# A minibinder for a TipAS antibiotic-recognition domain protein

The target is a TipAS antibiotic-recognition domain-containing protein from Actinoplanes.

Target sequence: MVSSRAVRPRSSENRFTGAGRACEGSLPFAPTGRAADPYPSRQGMTPQMSISTIAAEDADRCRRALADEQAASLAATADWAHVDKDQVHRDWHELYGEIAAAITAGAQPRDEAVQELIARHHAVVSRFYTPSMDAYLGMALLYAEDEGMRTWHTSYHPRMVEFLGAAMRHYTDTRR

Starting binder sequence: MRLLELVNPDMTEEEVYDIVYEWFFKNFGNWLNDPGFFGFMFPTLLPALLRYLELKKEEREKKEKQ

Predicted starting complex, target first:
């Protein structure tokens, strides 16, 4: 069914939360809100692991790998019909809660305990299809570049996107 | 009906968006109970599908030239 425009409050004002009023408190203060961030344009505080330091041609390759591999998996798997969506839902929620707790506790992306959490992240993704390392890193780029993905991840922790980007980059680098 | 049977390369992005949204709701209908799950799965799916349709359109255009 093609929803009428009245049915799609999928305008950014209220569809992305579905559950609550957090987005209804979105006064148009975005520019001033960012000006309060104390960490503008700092050089990578973790050594060269930030997703933002990936060379442009490498980032483009990773974005293409993600797009191509996800499209292929939809075609090959009847739209991911093999995926137990309820189990994925529970496992994602638990996992992102654990990653948020690690960030709050001061863990670093390269820590063995964090890399074990990333291995679980990769395993959940692999229930849909096993991404190449390029596609997996493409997901980290998607989290940072897509507004909805960034908003969702940030709901677990303010530094989630940047932390995951560094942790996923380390994960892929150590499996070359 | 399968998602890839509901879309075609001649649709606008808005039309594809609406179809993906309805499909997602039908197949992952409990997303209202976890908006974070929606925010993860939907933005992952839509760009992949748009890329798929782009590839299908390119294939069709190549066949028409041969």
């Amino acid at each position: 069914m093609v929803s009428s425009r009245a049915v799609r409050p999928r305008s950014s004002e209220n569809r992305f939360t579905g559950a609550g009023r957090a987005c209804e408190g979105s006064l148009p203060f975005a520019p001033t809100g960012r000006a309060a961030d104390p960490y503008p344009s700092r050089q990578g505080m973790t050594p060269q692991m930030s997703i933002s330091t990936i060379a442009a041609e490498d980032a483009d390759r990773c974005r293409r790998a993600l797009a191509d591999e996800q499209a292929a998996s939809l075609a090959a798997t009847a739209d991911w019909a093999h995926v137990d969506k309820d189990q994925v839902h529970r496992d994602w929620h638990e996992l992102y809660g654990e990653i948020a707790a690690a960030i709050t506790a001061g863990a670093q992306p390269r820590d063995e305990a964090v890399q074990e959490l990333i291995a679980r992240h990769h395993a959940v993704v692999s229930r849909f299809y096993t991404p190449s390392m390029d596609a997996y890193l493409g997901m980290a780029l998607l989290y940072a570049e897509d507004e909805g993905m960034r908003t969702w991840h940030t709901s677990y922790h303010p530094r989630m996107v940047e932390f995951l980007g560094a942790a996923m980059r380390h994960y892929t680098d150590t499996r070359r | 009906m399968r998602l890839l049977e509901l879309v075609n390369p001649d649709m606008t992005e808005e039309e594809v968006y609406d179809i993906v949204y309805e499909w997602f709701f039908k197949n992952f209908g409990n997303w209202l109970n976890d908006p974070g799950f929606f925010g993860f799965m939907f933005p992952t799916l839509l760009p992949a599908l748009l890329r798929y349709l782009e590839l299908k359109k390119e294939e069709r255009e190549k066949k028409e030239k041969q």

All structures and outcomes here are computed rather than measured, so read every change in binding as a prediction.

## Binder helix 1 and the loop before it

Q: Round 1 tests L32V, in binder helix 1. The starting design has no reliable placement on the target, so the contacts of Leu32 are unknown. Would the variant be a stronger or a weaker candidate?

A: Stronger, the prediction suggests, and it becomes the working design. Val32 makes no lasting contact with the target, so its contacts do not explain the gain.

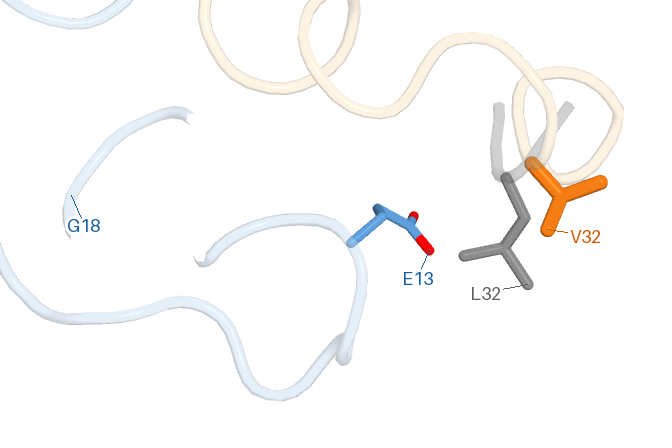
L32V near target Glu13 and Gly18, with the old side chain in gray, the new one in orange and target residues in blue. Throughout, dashed lines are the polar contacts of just the one model drawn; the text goes by what most predictions agree on, which may be fewer bonds.

Q: Round 2 tests V7L, at a binder loop valine with no stable target contact. Is the variant at least as good as the working design?

A: No, it is predicted to fall short, and Val7 stays. The variant cannot be placed on the target with confidence, leaving the cause unclear.

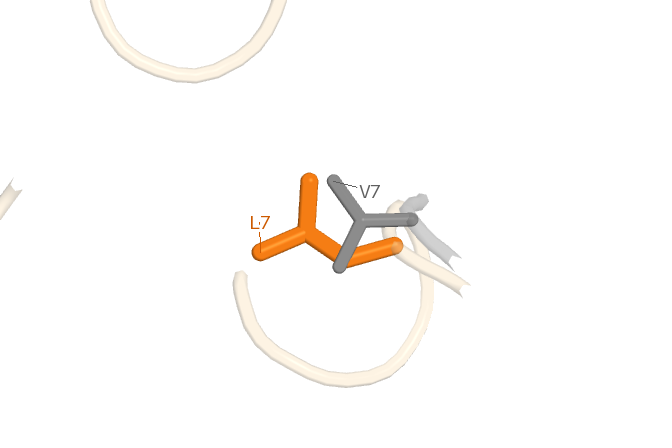
V7L, with the variant laid onto the earlier design's pose and no target residue near enough to draw.

## The first turns of binder helix 2

Q: Round 3 tests F38Y, where binder Phe38 rests against target Pro9. Would binding get stronger?

A: No, predicted binding stays about the same, and Phe38 is kept. Tyr38 has no steady partner. Binder Asn30 loses its hydrogen bond to target Asp86, which binder Trp31 now touches, and binder Phe37 trades target Trp92 and Trp152 for Lys85. These changes may cancel out.

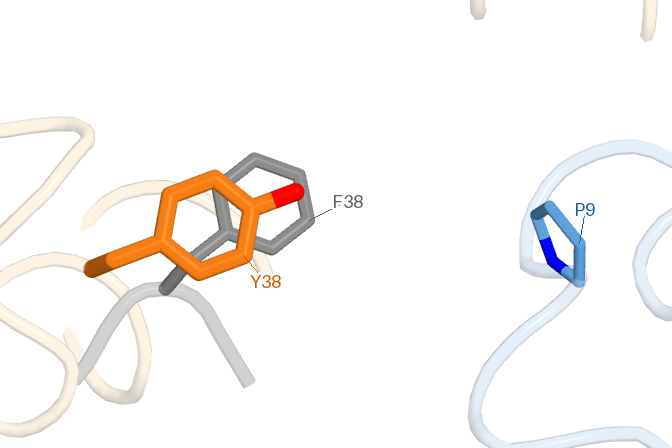
F38Y beside target Pro9.

Q: Round 4 tests P47H. Binder Pro47 has no consistent contact with the target. Which direction does binding move?

A: Upward in the prediction, so P47H joins the working design. His47 lies against target Leu142 and hydrogen-bonds to target Asp146. The binder shifts, bringing its Ala48 onto target Trp80 and its Leu49 onto target Leu74, while its Asn30 and Phe37 lose contacts. Histidine probably helps by offering the carboxylate a hydrogen-bond donor. Removing proline, which lacks the backbone NH that helices rely on, may also steady helix 2.

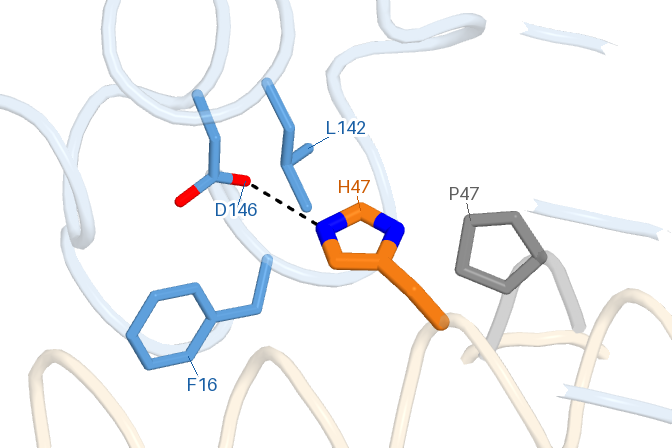
P47H with target Phe16, Leu142 and Asp146.

Q: Round 5 tests P43S. Binder Pro43 only grazes target Asp146 and Met149. Does binding get worse or better?

A: Far better, according to the prediction, and P43S is carried forward. Ser43 sits against target Met149. As the pose adjusts, binder Phe37 regains target Trp152, and binder Trp31 leaves target Asp86. These contact changes look modest for so large a gain, which suggests that removing another proline lets helix 2 seat more comfortably.

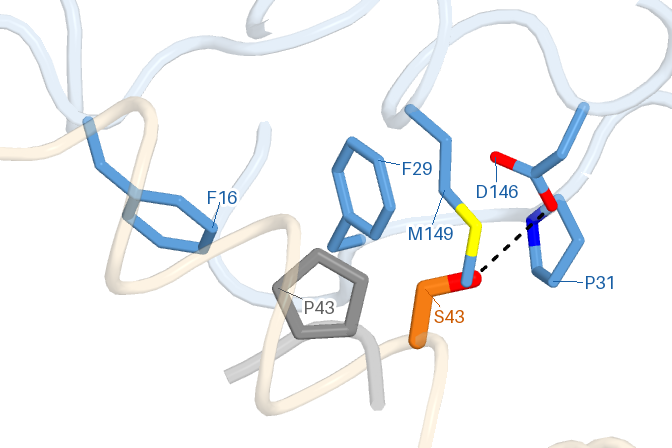
P43S with nearby target residues, including Asp146 and Met149.

## Surfaces along both binder helices

Q: Round 6 tests Y21M in helix 1, where binder Tyr21 has no regular target partner. Does this make a better or a worse binder?

A: Neither; predicted binding is comparable, and Tyr21 stays. In a shifted pose, Met21 meets target Phe16, but this hydrophobic contact apparently adds little.

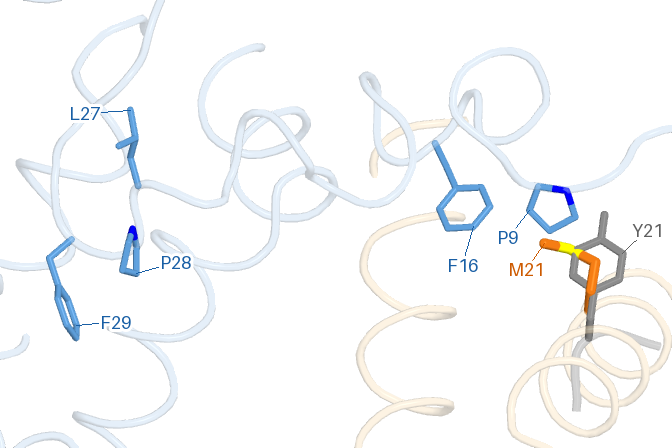
Y21M with target Pro9, Phe16, Leu27, Pro28 and Phe29.

Q: Round 7 tests Y21K, replacing the same unengaged tyrosine. Is this a stronger or a weaker candidate?

A: Neither; it is computed to be equivalent, and the working design stands. The pose moves, but Lys21 finds no lasting partner. A position that accepts aromatic, aliphatic and charged side chains alike probably contributes little.

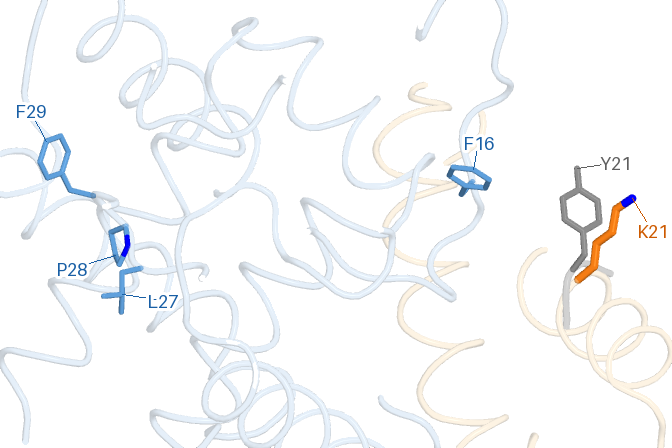
Y21K with target Phe16, Leu27, Pro28 and Phe29.

Q: Round 8 tests L45Y in helix 2. Binder Leu45 nestles against target Leu74 and Trp80. Does the variant clear the bar set by the working design?

A: Yes, and it is predicted to surpass it, so L45Y is kept. Tyr45 retains those contacts, reaches target Asp79 and hydrogen-bonds to its backbone. The pose shifts, and binder Ala48 also meets target Leu74. Tyrosine likely suits this spot because its ring covers the hydrophobic patch while its hydroxyl can bond to the adjoining loop.

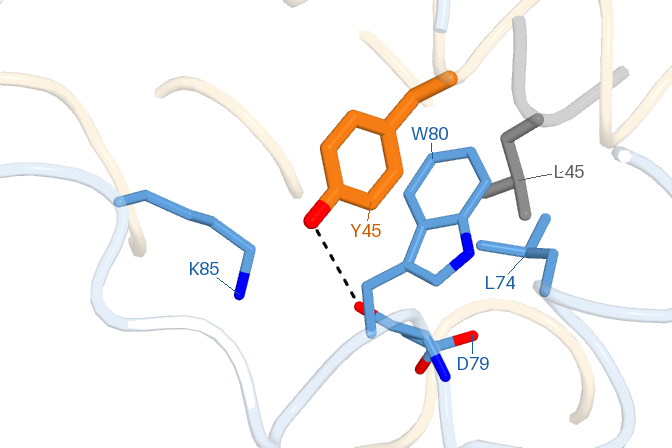
L45Y with target Leu74, Asp79, Trp80 and Lys85.

Q: Round 9 tests V32L, reversing the first mutation. Binder Val32 still has no stable target contact. Would binding strengthen?

A: No, modelled binding stays about the same, and Val32 remains. The pose moves, but Leu32 does not engage the target either. Valine's earlier advantage seems to depend on context, perhaps mattering less once helix 2 has better contacts.

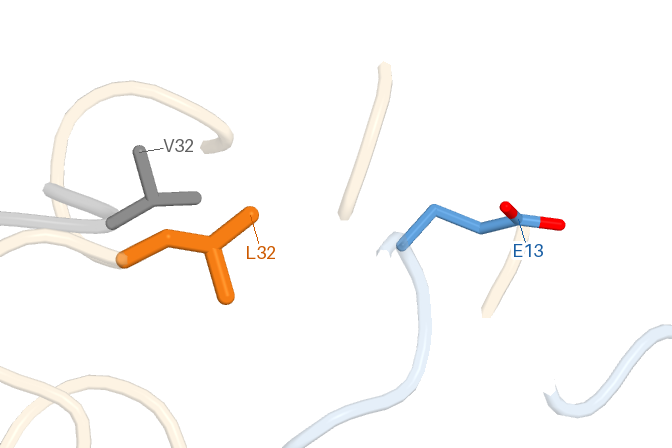
V32L near target Glu13.

Q: Round 10 tests N30H+L49T. Binder Asn30, in helix 1, brushes target Asp86, while binder Leu49, in helix 2, leans on target Leu74. Which way does binding move?

A: Upward, by prediction, and both mutations enter the working design. In the adjusted pose, His30 hydrogen-bonds to target Asp86, whereas Thr49 only skims target Leu74. The new bond to a carboxylate is a plausible reason, but neither mutation is tested alone, so neither can take the credit.

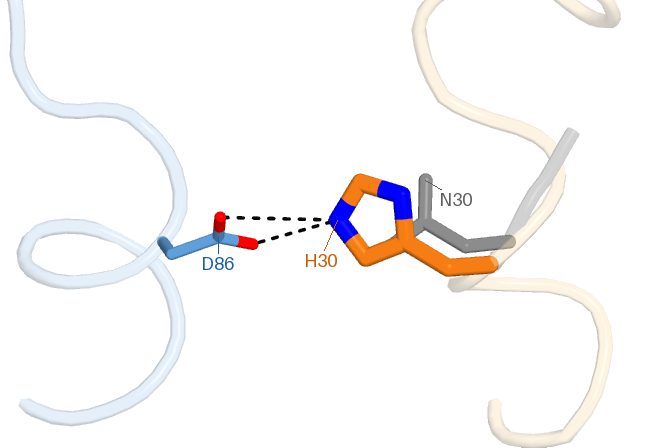
N30H beside target Asp86.

Q: Round 11 tests Y21K on this newer working design, in which binder Tyr21 lightly touches target Ser3 and Arg8. Does binding get worse or better?

A: Most likely neither, the prediction says, so Tyr21 is retained. The pose shifts, and Lys21 contacts target Tyr39, also hydrogen-bonding to it through the binder backbone. Binder Tyr17 bonds to the backbone of target Pro40 and touches target Arg42, while binder Phe38 meets target Pro38. Extra contacts in a model need not bring better predicted binding.

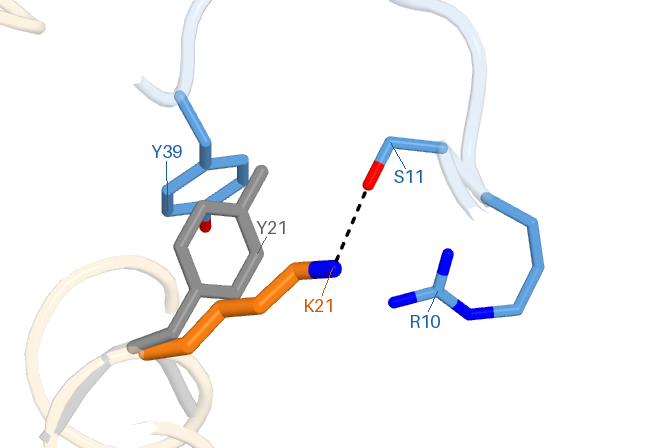
Y21K with target Arg10, Ser11 and Tyr39, with the old binder laid onto the new pose.

## The binder's N-terminal region and the later turns of helix 2

Q: Round 12 tests L3R+E13L. Binder Leu3, in the opening loop, touches target Asp79 and uses its own backbone to hydrogen-bond to it. Binder Glu13, in helix 1, has no steady target partner. Is the result a better or a worse binder?

A: A worse one, as predicted by the modelling, and both mutations are dropped. Arg3 keeps the backbone bond, forms a salt bridge with target Asp79 and reaches target Leu74. However, binder Leu4 loses target Leu74, and binder Ala48 loses target Trp80. An exposed salt bridge may not repay lost hydrophobic packing, though E13L could also be responsible.

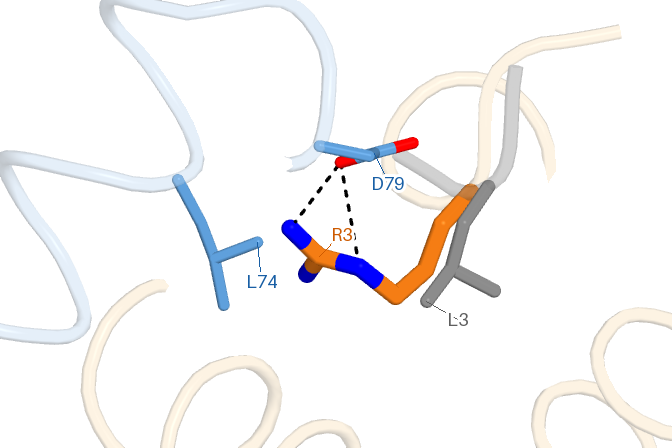
L3R with target Leu74 and Asp79.

Q: Round 13 tests L4F+A48V. Binder loop residue Leu4 lies on target Leu74 and Ala75, and binder Ala48, in helix 2, fits against target Gln70, Leu74 and Trp80. Would the variant be a stronger or a weaker candidate?

A: Weaker, it seems from the prediction, so neither mutation is kept. Phe4 has the same partners as leucine, while Val48 gains target Ala71 and loses Trp80. As the pose shifts, binder Tyr45 loses its packing against target Asp79, and binder Arg51 its packing against target Asp68 and Ala71. Added bulk may pry the surfaces apart, but the two mutations' effects cannot be separated.

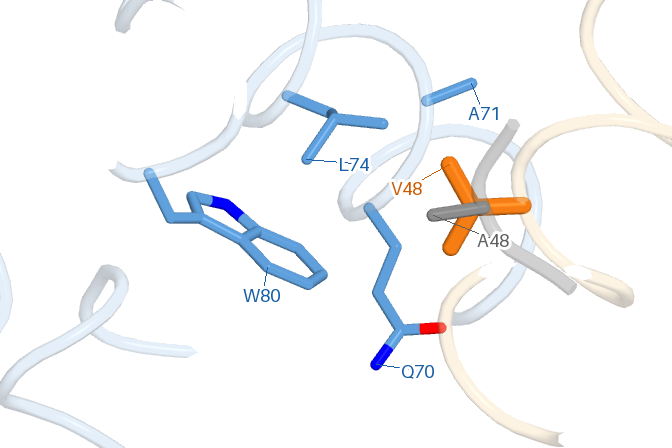
A48V with target Gln70, Ala71, Leu74 and Trp80.

Q: Round 14 tests Y17A in helix 1. Binder Tyr17 makes only glancing contact with target Arg8. Is the variant at least as good as the working design?

A: Yes, it is predicted to match it, though it is not carried forward. The pose moves, and Ala17 has no lasting target contact. The ring probably contributes little to the interface.

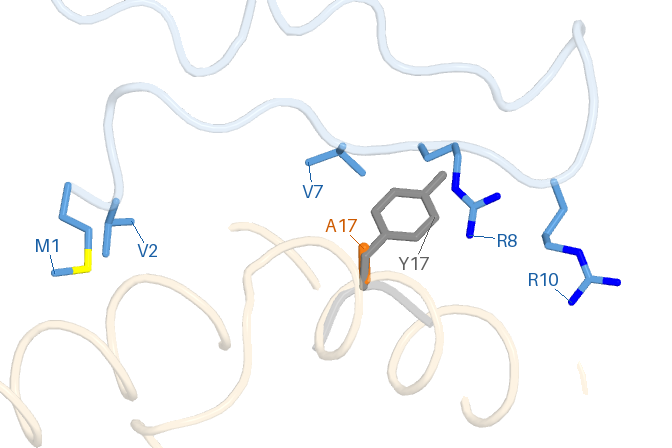
Y17A with nearby target residues, including Val7, Arg8 and Arg10.

Q: Round 15 tests A48Y, at the binder alanine tucked against target Gln70, Leu74 and Trp80. Would binding get stronger?

A: No, it is expected to weaken instead, and Ala48 stays. Tyr48 keeps target Gln70 and Trp80 and reaches Leu66 and Ala67, but loses Leu74. The binder shifts, and its Arg51 no longer packs against target Asp68. Together with round 13, this suggests that a small side chain here lets helix 2 lie close to the target helix.

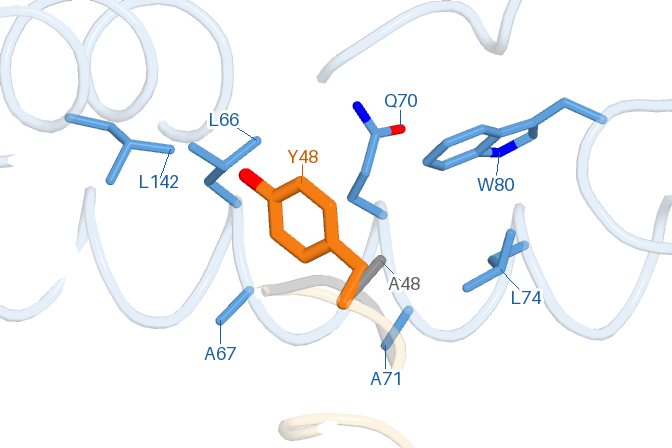
A48Y with surrounding target residues, including Leu66, Ala67, Gln70, Leu74 and Trp80.

Q: Round 16 tests Y21S+R51I. Binder Tyr21 grazes target Ser3 and Arg8. Binder Arg51, in helix 2, runs along target Ala67, Asp68 and Ala71 and forms a salt bridge with Asp68, although it sits near the like charge of target Arg64. Which direction does binding move?

A: Downward in the prediction, so the working design is unchanged. In the shifted pose, Ser21 has no stable partner, and Ile51 retains target Ala67 and Ala71 but not Asp68. Since position 21 tolerates other substitutions, the lost salt bridge is the likelier cause, apparently outweighing any relief of charge repulsion. R51I is not tested alone, however.

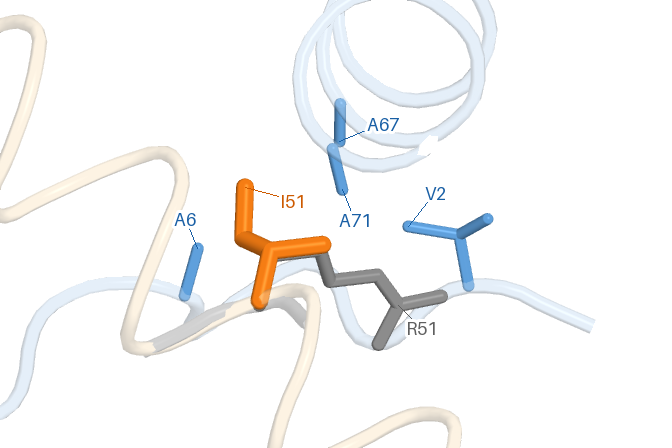
R51I with target Val2, Ala6, Ala67 and Ala71, with the old binder laid onto the new pose.

## The whole interface

The best design overall is the working design from round 10, carrying N30H+L32V+P43S+L45Y+P47H+L49T. It is predicted to bind far better than the start and has a confidently modelled interface.

Final binder sequence: MRLLELVNPDMTEEEVYDIVYEWFFKNFGHWVNDPGFFGFMFSTYLHATLRYLELKKEEREKKEKQ

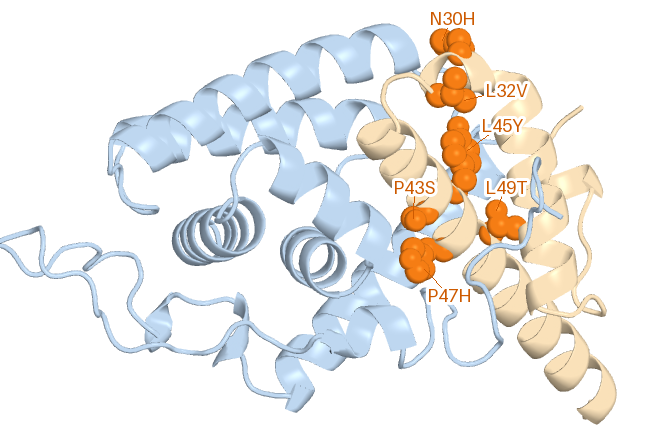
The final complex, with the target in pale blue, the binder in pale orange and side chains that differ from the start as orange spheres.

The predictions favor a binder whose helix 2 carries most of the interface. Its first turns present large hydrophobic side chains: Phe37 against target His89 and Trp152, Phe40 among target Trp92, Tyr143, Met149, Trp152 and His153, and Met41 against target Phe128. These roles come from the modelled structure alone, as no round mutates them. Farther along, binder Tyr45 combines a ring for target Leu74 and Trp80 with a hydrogen bond to the backbone of target Asp79. Binder Leu3 and Leu4 support the same region from the opening loop.

The target's acidic residues favor polar partners. Binder Ser43 and His47 hydrogen-bond to target Asp146, binder His30 and Trp31 bond to target Asp86, and binder Arg51 supplies a positive charge for target Asp68. Binder positions 17 and 21 appear tolerant of change.

The predictions favor keeping binder Val7 and a small residue at position 48. They argue against prolines at binder positions 43 and 47, against extra bulk facing target Gln70 and Leu74 and, less certainly, against giving up the charge at binder position 51.